The starting design was a 65-residue minibinder that laid its five strands against a metallo-beta-lactamase domain-containing protein from Digenea.

Target sequence: MGTDGYSVFVLHEGHYARSPDYVYRKCNTALIRGPAGAYVVNPGSVWNGPELLSSLKAAGIHEPEKDIKGVICTDGHAEHVGCMSTFGCADIMIVGYDIQMRGDKFLEHDFSCGITPYEFDENVSSCGL

Starting binder: RSARLIKLSDYDDLYIFLKDNSAYLLIPSEDDDENDVKVIRISNDDIPVKRYKMSVEEFIKYLSQ

Co-folded model of the target and the binder:
Amino acid sequence: MGTDGYSVFVLHEGHYARSPDYVYRKCNTALIRGPAGAYVVNPGSVWNGPELLSSLKAAGIHEPEKDIKGVICTDGHAEHVGCMSTFGCADIMIVGYDIQMRGDKFLEHDFSCGITPYEFDENVSSCGL
Amino acid sequence: RSARLIKLSDYDDLYIFLKDNSAYLLIPSEDDDENDVKVIRISNDDIPVKRYKMSVEEFIKYLSQ
Repeated sequence: MGTDGYSVFVLHEGHYARSPDYVYRKCNTALIRGPAGAYVVNPGSVWNGPELLSSLKAAGIHEPEKDIKGVICTDGHAEHVGCMSTFGCADIMIVGYDIQMRGDKFLEHDFSCGITPYEFDENVSSCGL
Repeated sequence: RSARLIKLSDYDDLYIFLKDNSAYLLIPSEDDDENDVKVIRISNDDIPVKRYKMSVEEFIKYLSQ
């Protein structure tokens, strides 16, 4: 039994370059598949939608605009969140610590865990581990 | 159970760790003075987002206990 049905596929490799006038920023974009569905991690900037849909189809996602269950952005920077609307059929959108569900409902949660190496206590796992 | 750690690139500082019934997205703090990791756990039932006061390596060891 491997990873119990979870897999990761890097769809786009990011790039960072600095010049005198501007900074190029393109994030890594990944597809995660699991038993509950497929998730896109860091979909990219505002212009990335068409290429991302093509890459998702090539990776075996039949109707990517409809088949992505969730989109996860590790933070709110423009090169991560810019094309999230490509996946308007998704059930969940995560940006940083914000967990948004359909209907503009943000899940209330305590994202702080407080665990440190010298304070490990498995009984304090209200953090969802 | 097999575990797999993927570091996407030095620029993105994102690790993806597959273990048990979950995919963990591990994002270390950019602040050198903070030893924090943001953890997004994709599981069958939910997707909790938590911050742990430890490094990516320490978090992986914590999960492996």

Binder residues I16, A23, L25, I40 and I42 covered a largely hydrophobic patch formed by target Y6, V8, I32, Y39, V41 and I72. Elsewhere, binder Y11 hydrogen-bonded to target E79, and binder V49 rested on target Y97 and I99. All structures and binding outcomes here were predicted by computer, not measured.

## Step 1

The first swaps were L25A/K50R/E58I. Binder L25 had rested on target V41 and I72, K50 had engaged target D110 and F111, and E58 had grazed target F120. Predicted binding was far weaker, so the start remained the working design. The binder shifted, A25 lost contact, and R50 met target I115. Shortening the leucine probably left a hydrophobic gap.

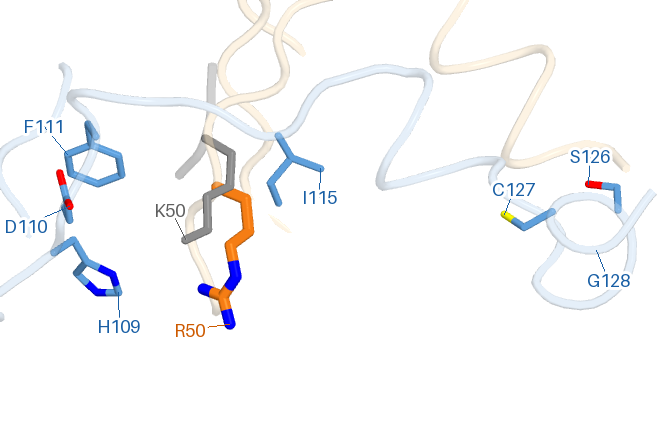
K50R near target D110, F111 and I115, with the old side chain gray, the new one orange and target residues blue. Dashes in these pictures mark polar contacts in a single prediction; the text follows the consensus of the predictions, so the two can differ.

## Step 2

In D20K/N21A/S43Y/R51M, the first three binder residues had lain along target T3, D4 and Y6, while R51 had touched target Y97 and hydrogen-bonded to target F111 through C113. Predicted binding hardly changed, and the swaps were dropped. In a shifted pose, binder M51 met target Y97, I99, H109 and F111, perhaps offsetting lost hydrogen bonds, including those from binder N44 to target Y6.

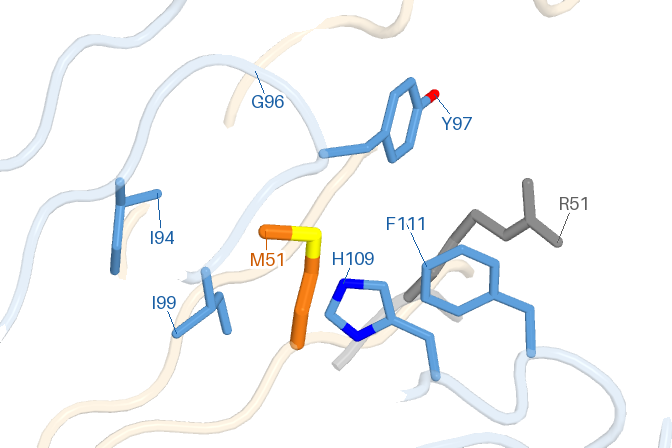
R51M near target Y97, I99, H109 and F111, with the old binder laid onto the new pose.

## Step 3

S22I/A23P/N44H altered three neighbors of target Y6, to which binder N44 had been hydrogen-bonded. By the model, the variant was much less likely to bind, and it was set aside. Binder P23 kept alanine's contacts, but H44 only brushed the target. Proline, lacking an amide hydrogen, may have disturbed the strand, or histidine may have fitted poorly.

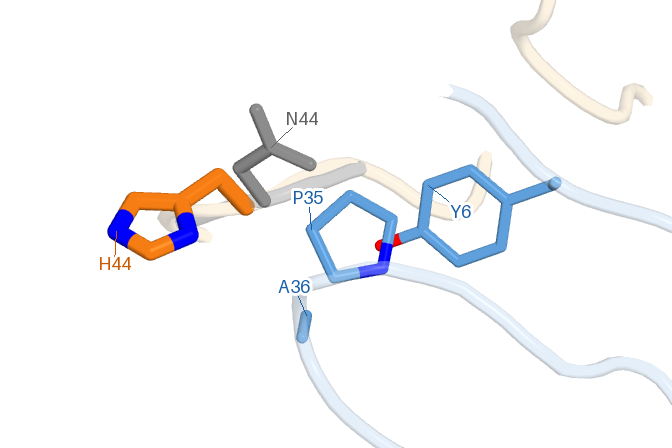
N44H beside target Y6, P35 and A36.

## Step 4

Next came A23I/K50L/M54V. Binder A23 had touched target Y6 and I32, K50 target D110 and F111, and M54 target I115. Modelled binding fell sharply, leaving the working design unchanged. Binder I23 retained its partners, L50 had none, and V54 met target P117. Extra bulk at position 23 may have caused the accompanying shift, which separated binder L25 from target V41.

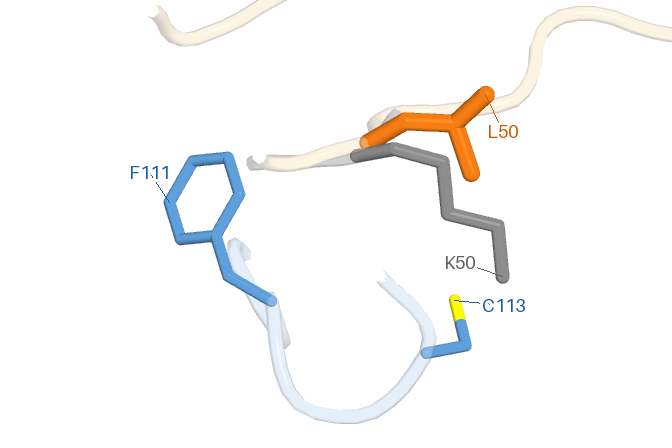
K50L near target F111 and C113, with the old binder laid onto the new pose.

## Step 5

S2E/K50S/K53D/Y62R replaced binder residues that had met, respectively, the target's N-terminus, D110 and F111, T116, and I115 and F120. The variant was predicted to bind about as well and was not adopted. None of the new side chains made more than a glancing contact, suggesting that these positions contributed little.

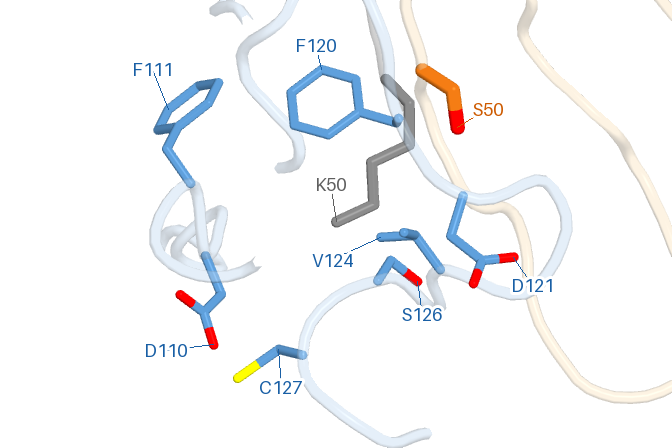
K50S near target D110, F111 and V124.

## Step 6

Before I42F/N44Y/I47R/K50L, binder I42 had sat in the central patch and I47 against target Y39, I92 and I94, while N44 and K50 had supplied hydrogen bonds. The variant was predicted to bind far more weakly and was discarded. It could not be placed reliably, so crowding by the aromatic rings and burial of arginine's charge were only plausible explanations.

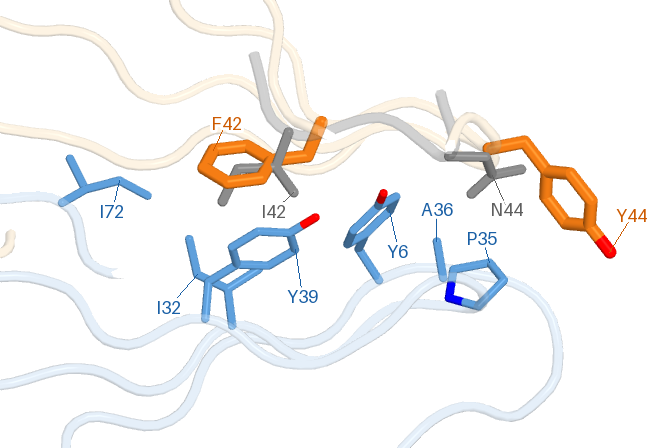
I42F/N44Y with target Y6, I32, P35, Y39 and I72.

## Step 7

Y11L/M54W/L63R changed binder Y11, which had met target Y16 and E79, M54, which had met target I115, and the unengaged L63. Binding became much less likely, by the model, and the working design stood. Binder L11 still touched target Y16, while W54 and R63 reached target P117 and F120. Losing tyrosine's hydrogen bond may have mattered, as may replacing M54 again.

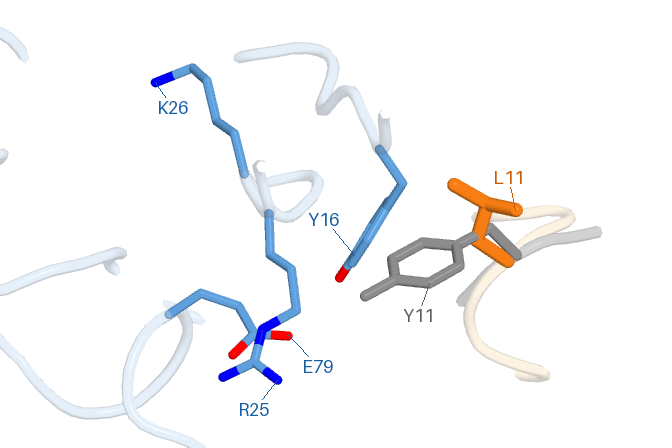
Y11L among target Y16, R25, K26 and E79.

## Step 8

In L8F/I40Q/E58A, binder L8 had leaned on target N28, I40 had covered target I72, and E58 had skimmed target F120. Predicted affinity dropped steeply, and nothing was kept. No dependable pose emerged, but a polar glutamine facing the hydrophobic target I72 was a reasonable suspect.

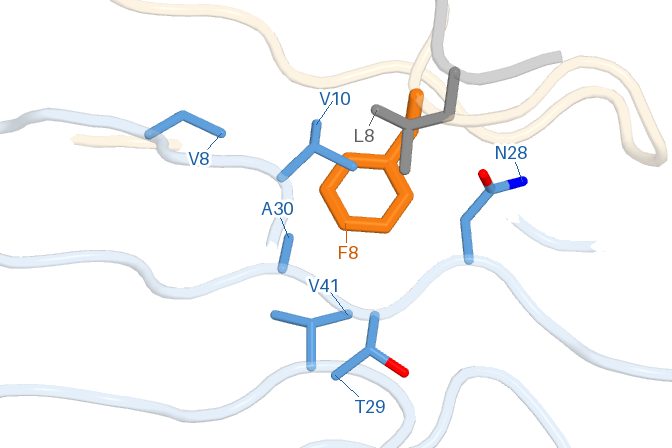
L8F near target V10, N28 and A30, with the variant laid onto the earlier pose.

## Step 9

L8F/I42V/Y62F repeated the swap beside target N28. Binder I42 had touched target Y6, I32, Y39 and I72, and Y62 target I115 and F120. Modelled binding held level, so the working design stayed. Binder F8 added target V10 and A30, whereas V42 kept only target Y6 and Y39. Tolerance of F8 here strengthened the suspicion against I40Q.

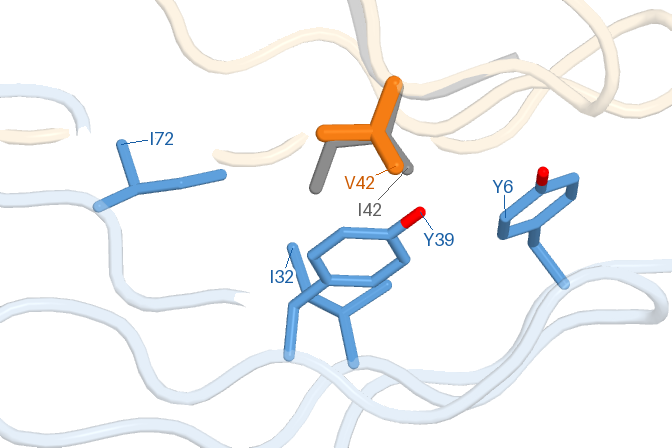
I42V among target Y6, I32, Y39 and I72.

## Step 10

The next set was I6V/S9G/K38M/V49I. Binder I6 had touched target V8, S9 had grazed target N28, and K38 and V49 had shared target Y97, with K38 also hydrogen-bonding to target T74. The variant was predicted to bind more tightly and became the working design. Binder M38 and I49 both stayed on target Y97. Greater hydrophobicity may have suited that ring, although no new contact explained the gain.

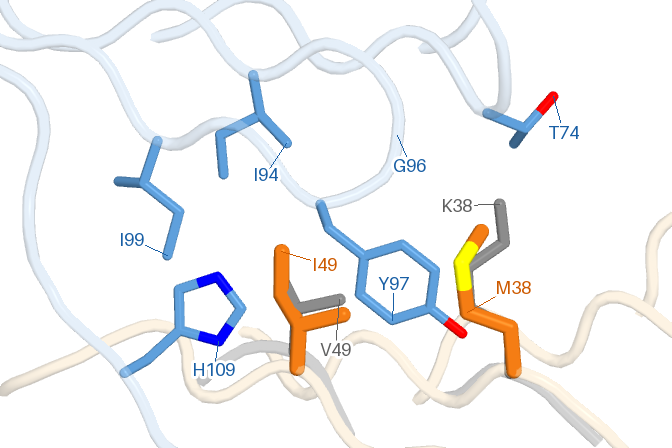
V49I/K38M around target T74, Y97 and I99.

## Step 11

Before V6F/E30Y/R41I/Y62L, binder V6 had met target V8, E30 had lain near the like-charged target D75, R41 had been free, and Y62 had met target F120. Far weaker binding was predicted, and the swaps were rejected. Binder F6 remained on target V8, but the pose moved. Since position 62 had tolerated other changes, phenylalanine's bulk was a likelier cause.

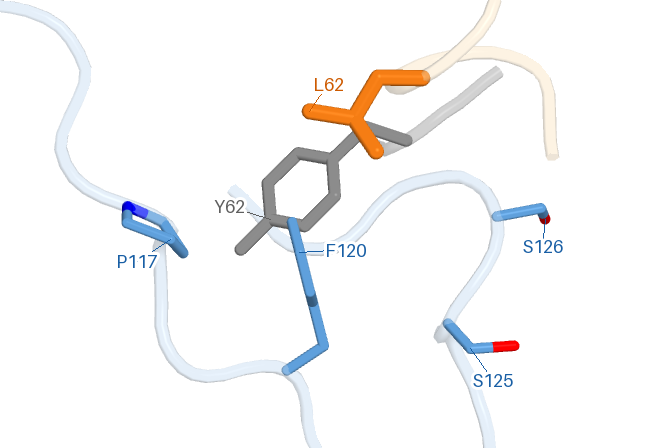
Y62L near target P117 and F120.

## Step 12

L8I/I49E/E58L altered binder L8 on target N28, I49 on target Y97 and I99, and E58, which had no lasting partner. The model made this variant much less likely to bind, and it was dropped. In a shifted pose, binder I8 added target V10, while E49 lost contact. A carboxylate probably suited that nonpolar site poorly.

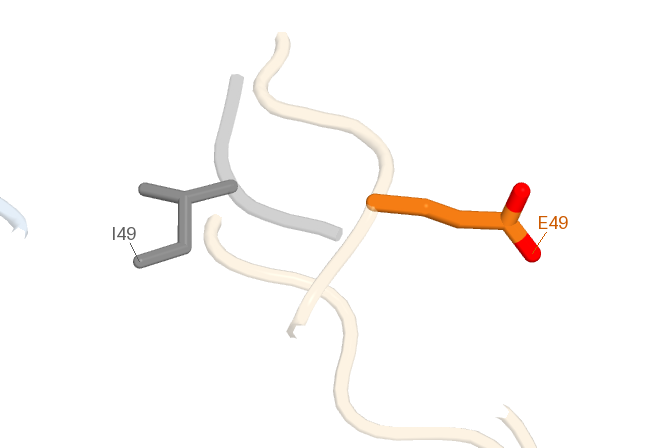
I49E, with the old binder laid onto the new pose and no target residues drawn.

## Step 13

In N21R/L26I/N44D, binder N21 and N44 had hydrogen-bonded to target D4 and Y6, respectively, and L26 had made no regular contact. Predicted affinity was essentially unchanged, and the working design was retained. Binder R21 only grazed the target, while D44 preserved the bonds to target Y6, probably because aspartate resembles asparagine in shape.

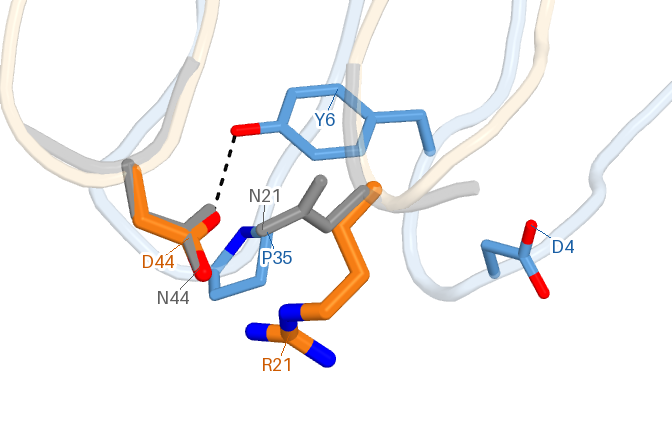
N44D/N21R near target D4, Y6 and P35.

## Step 14

R1E/A23F/R41E/N44Y reversed two charges that had made little or no contact and enlarged two binder residues touching target Y6. The variant was predicted to bind much more weakly and went no further. Binder F23 reached target Y39 and I72, but the pose shifted and Y44 lacked asparagine's hydrogen bonds. Both positions again appeared to have little room for bulk.

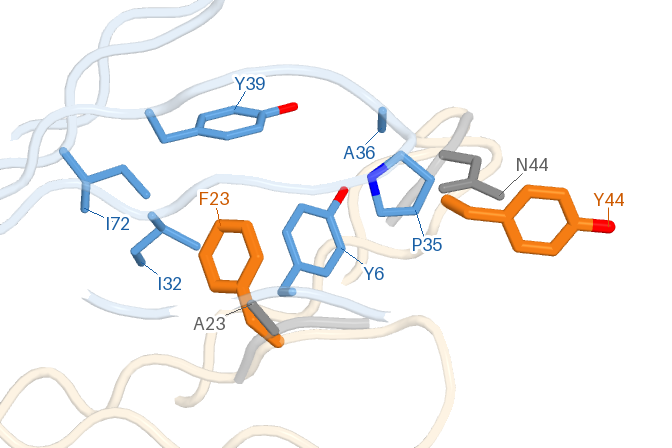
A23F/N44Y with target Y6, I32, P35, Y39 and I72.

## Step 15

Before N21R/I27V/S43T, binder N21 and S43 had made backbone hydrogen bonds to target D4 and Y6, and I27 had touched target T74. Binding became more likely, by the model, making this the working design. Binder V27 and T43 kept their partners, R21 lay against target D4, and M38 and I40 gained target T74 and I72. Charge attraction may have helped, but N21R had brought no evident gain in step 13, so subtler repacking was also plausible.

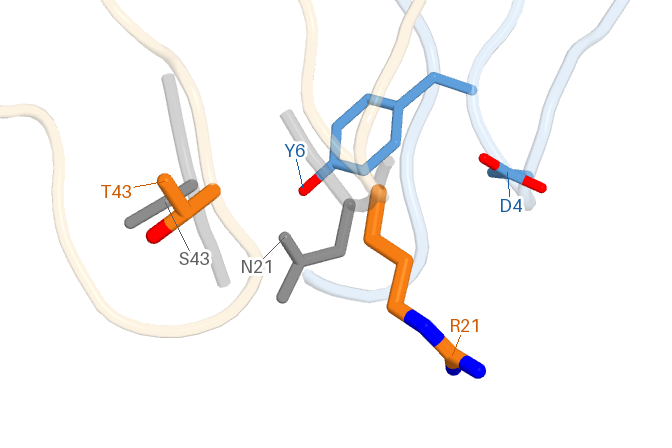
N21R/S43T beside target D4 and Y6.

## Step 16

L25D/I49M/K50I replaced binder L25 on target I32, V41 and I72, I49 on target I94, Y97 and I99, and the scarcely engaged K50. Modelled binding weakened greatly, and the variant was discarded. Its placement was uncertain, but burying aspartate was probably costly, consistent with step 1 in suggesting that position 25 needed a substantial hydrophobic side chain.

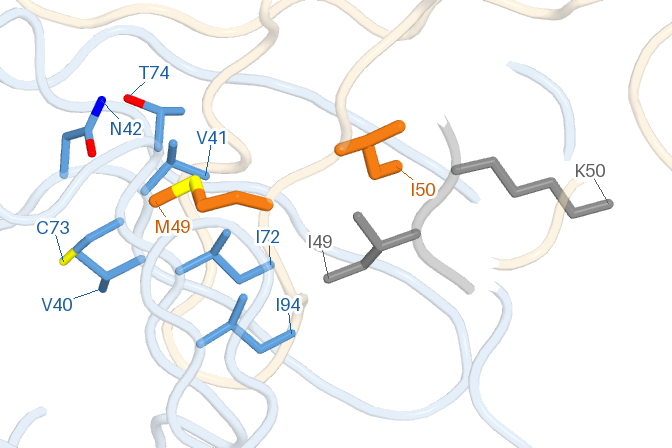
I49M/K50I with target V41, I72 and I94, the variant laid onto the earlier pose.

## Step 17

In R4E/L8M/P48L/R51P, binder R4 had hydrogen-bonded to target M1, L8 had covered target V10 and N28, P48 had been free, and R51 had touched target Y97. Predicted binding was weaker, and the swaps were not kept. Binder L48 reached target T116 and G128, and P51 met target Y97 and F111. Diminished contacts at binder positions 4 and 8, or proline in a strand, may have outweighed those additions.

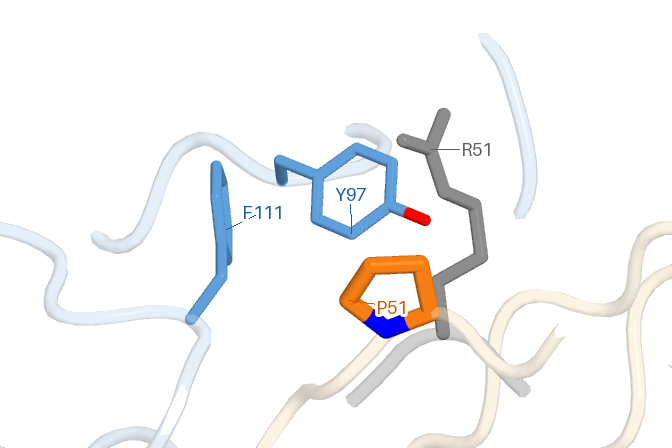
R51P beside target Y97 and F111.

## The resulting design

The best design came from step 15 and carried I6V/S9G/N21R/I27V/K38M/S43T/V49I. It was predicted to bind more tightly than the start, with a confidently modelled interface, although no single swap could take the credit.

Final binder: RSARLVKLGDYDDLYIFLKDRSAYLLVPSEDDDENDVMVIRITNDDIPIKRYKMSVEEFIKYLSQ

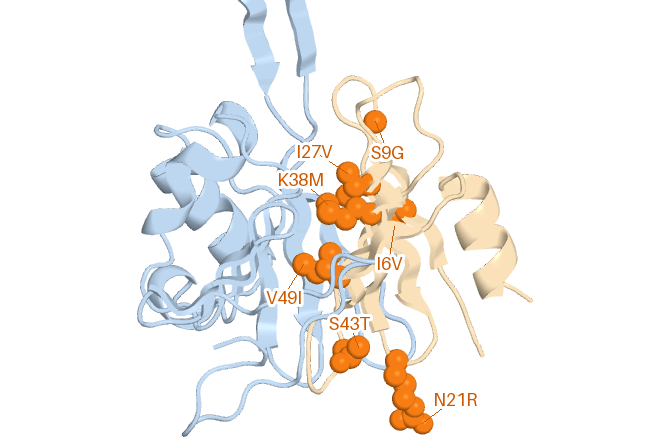
The final complex, with the target pale blue, the binder pale orange and side chains that differ from the start as orange spheres.

The predictions favored an aliphatic binder face, with I16, L18, L25, I40 and I42 over the central patch and I47, I49 and M38 extending across target I92, I94, Y97 and I99. They also favored a small alanine at binder position 23, a compact hydrogen-bonding residue at 44, and tyrosine at 11 to reach target E79. Binder positions 50, 53 and 62 appeared more forgiving. The changes to avoid, as far as grouped swaps could show, were charged or polar side chains at binder positions 25, 40, 47 and 49, truncation at 25, added bulk at 6, 23 and 44, and proline within the strands.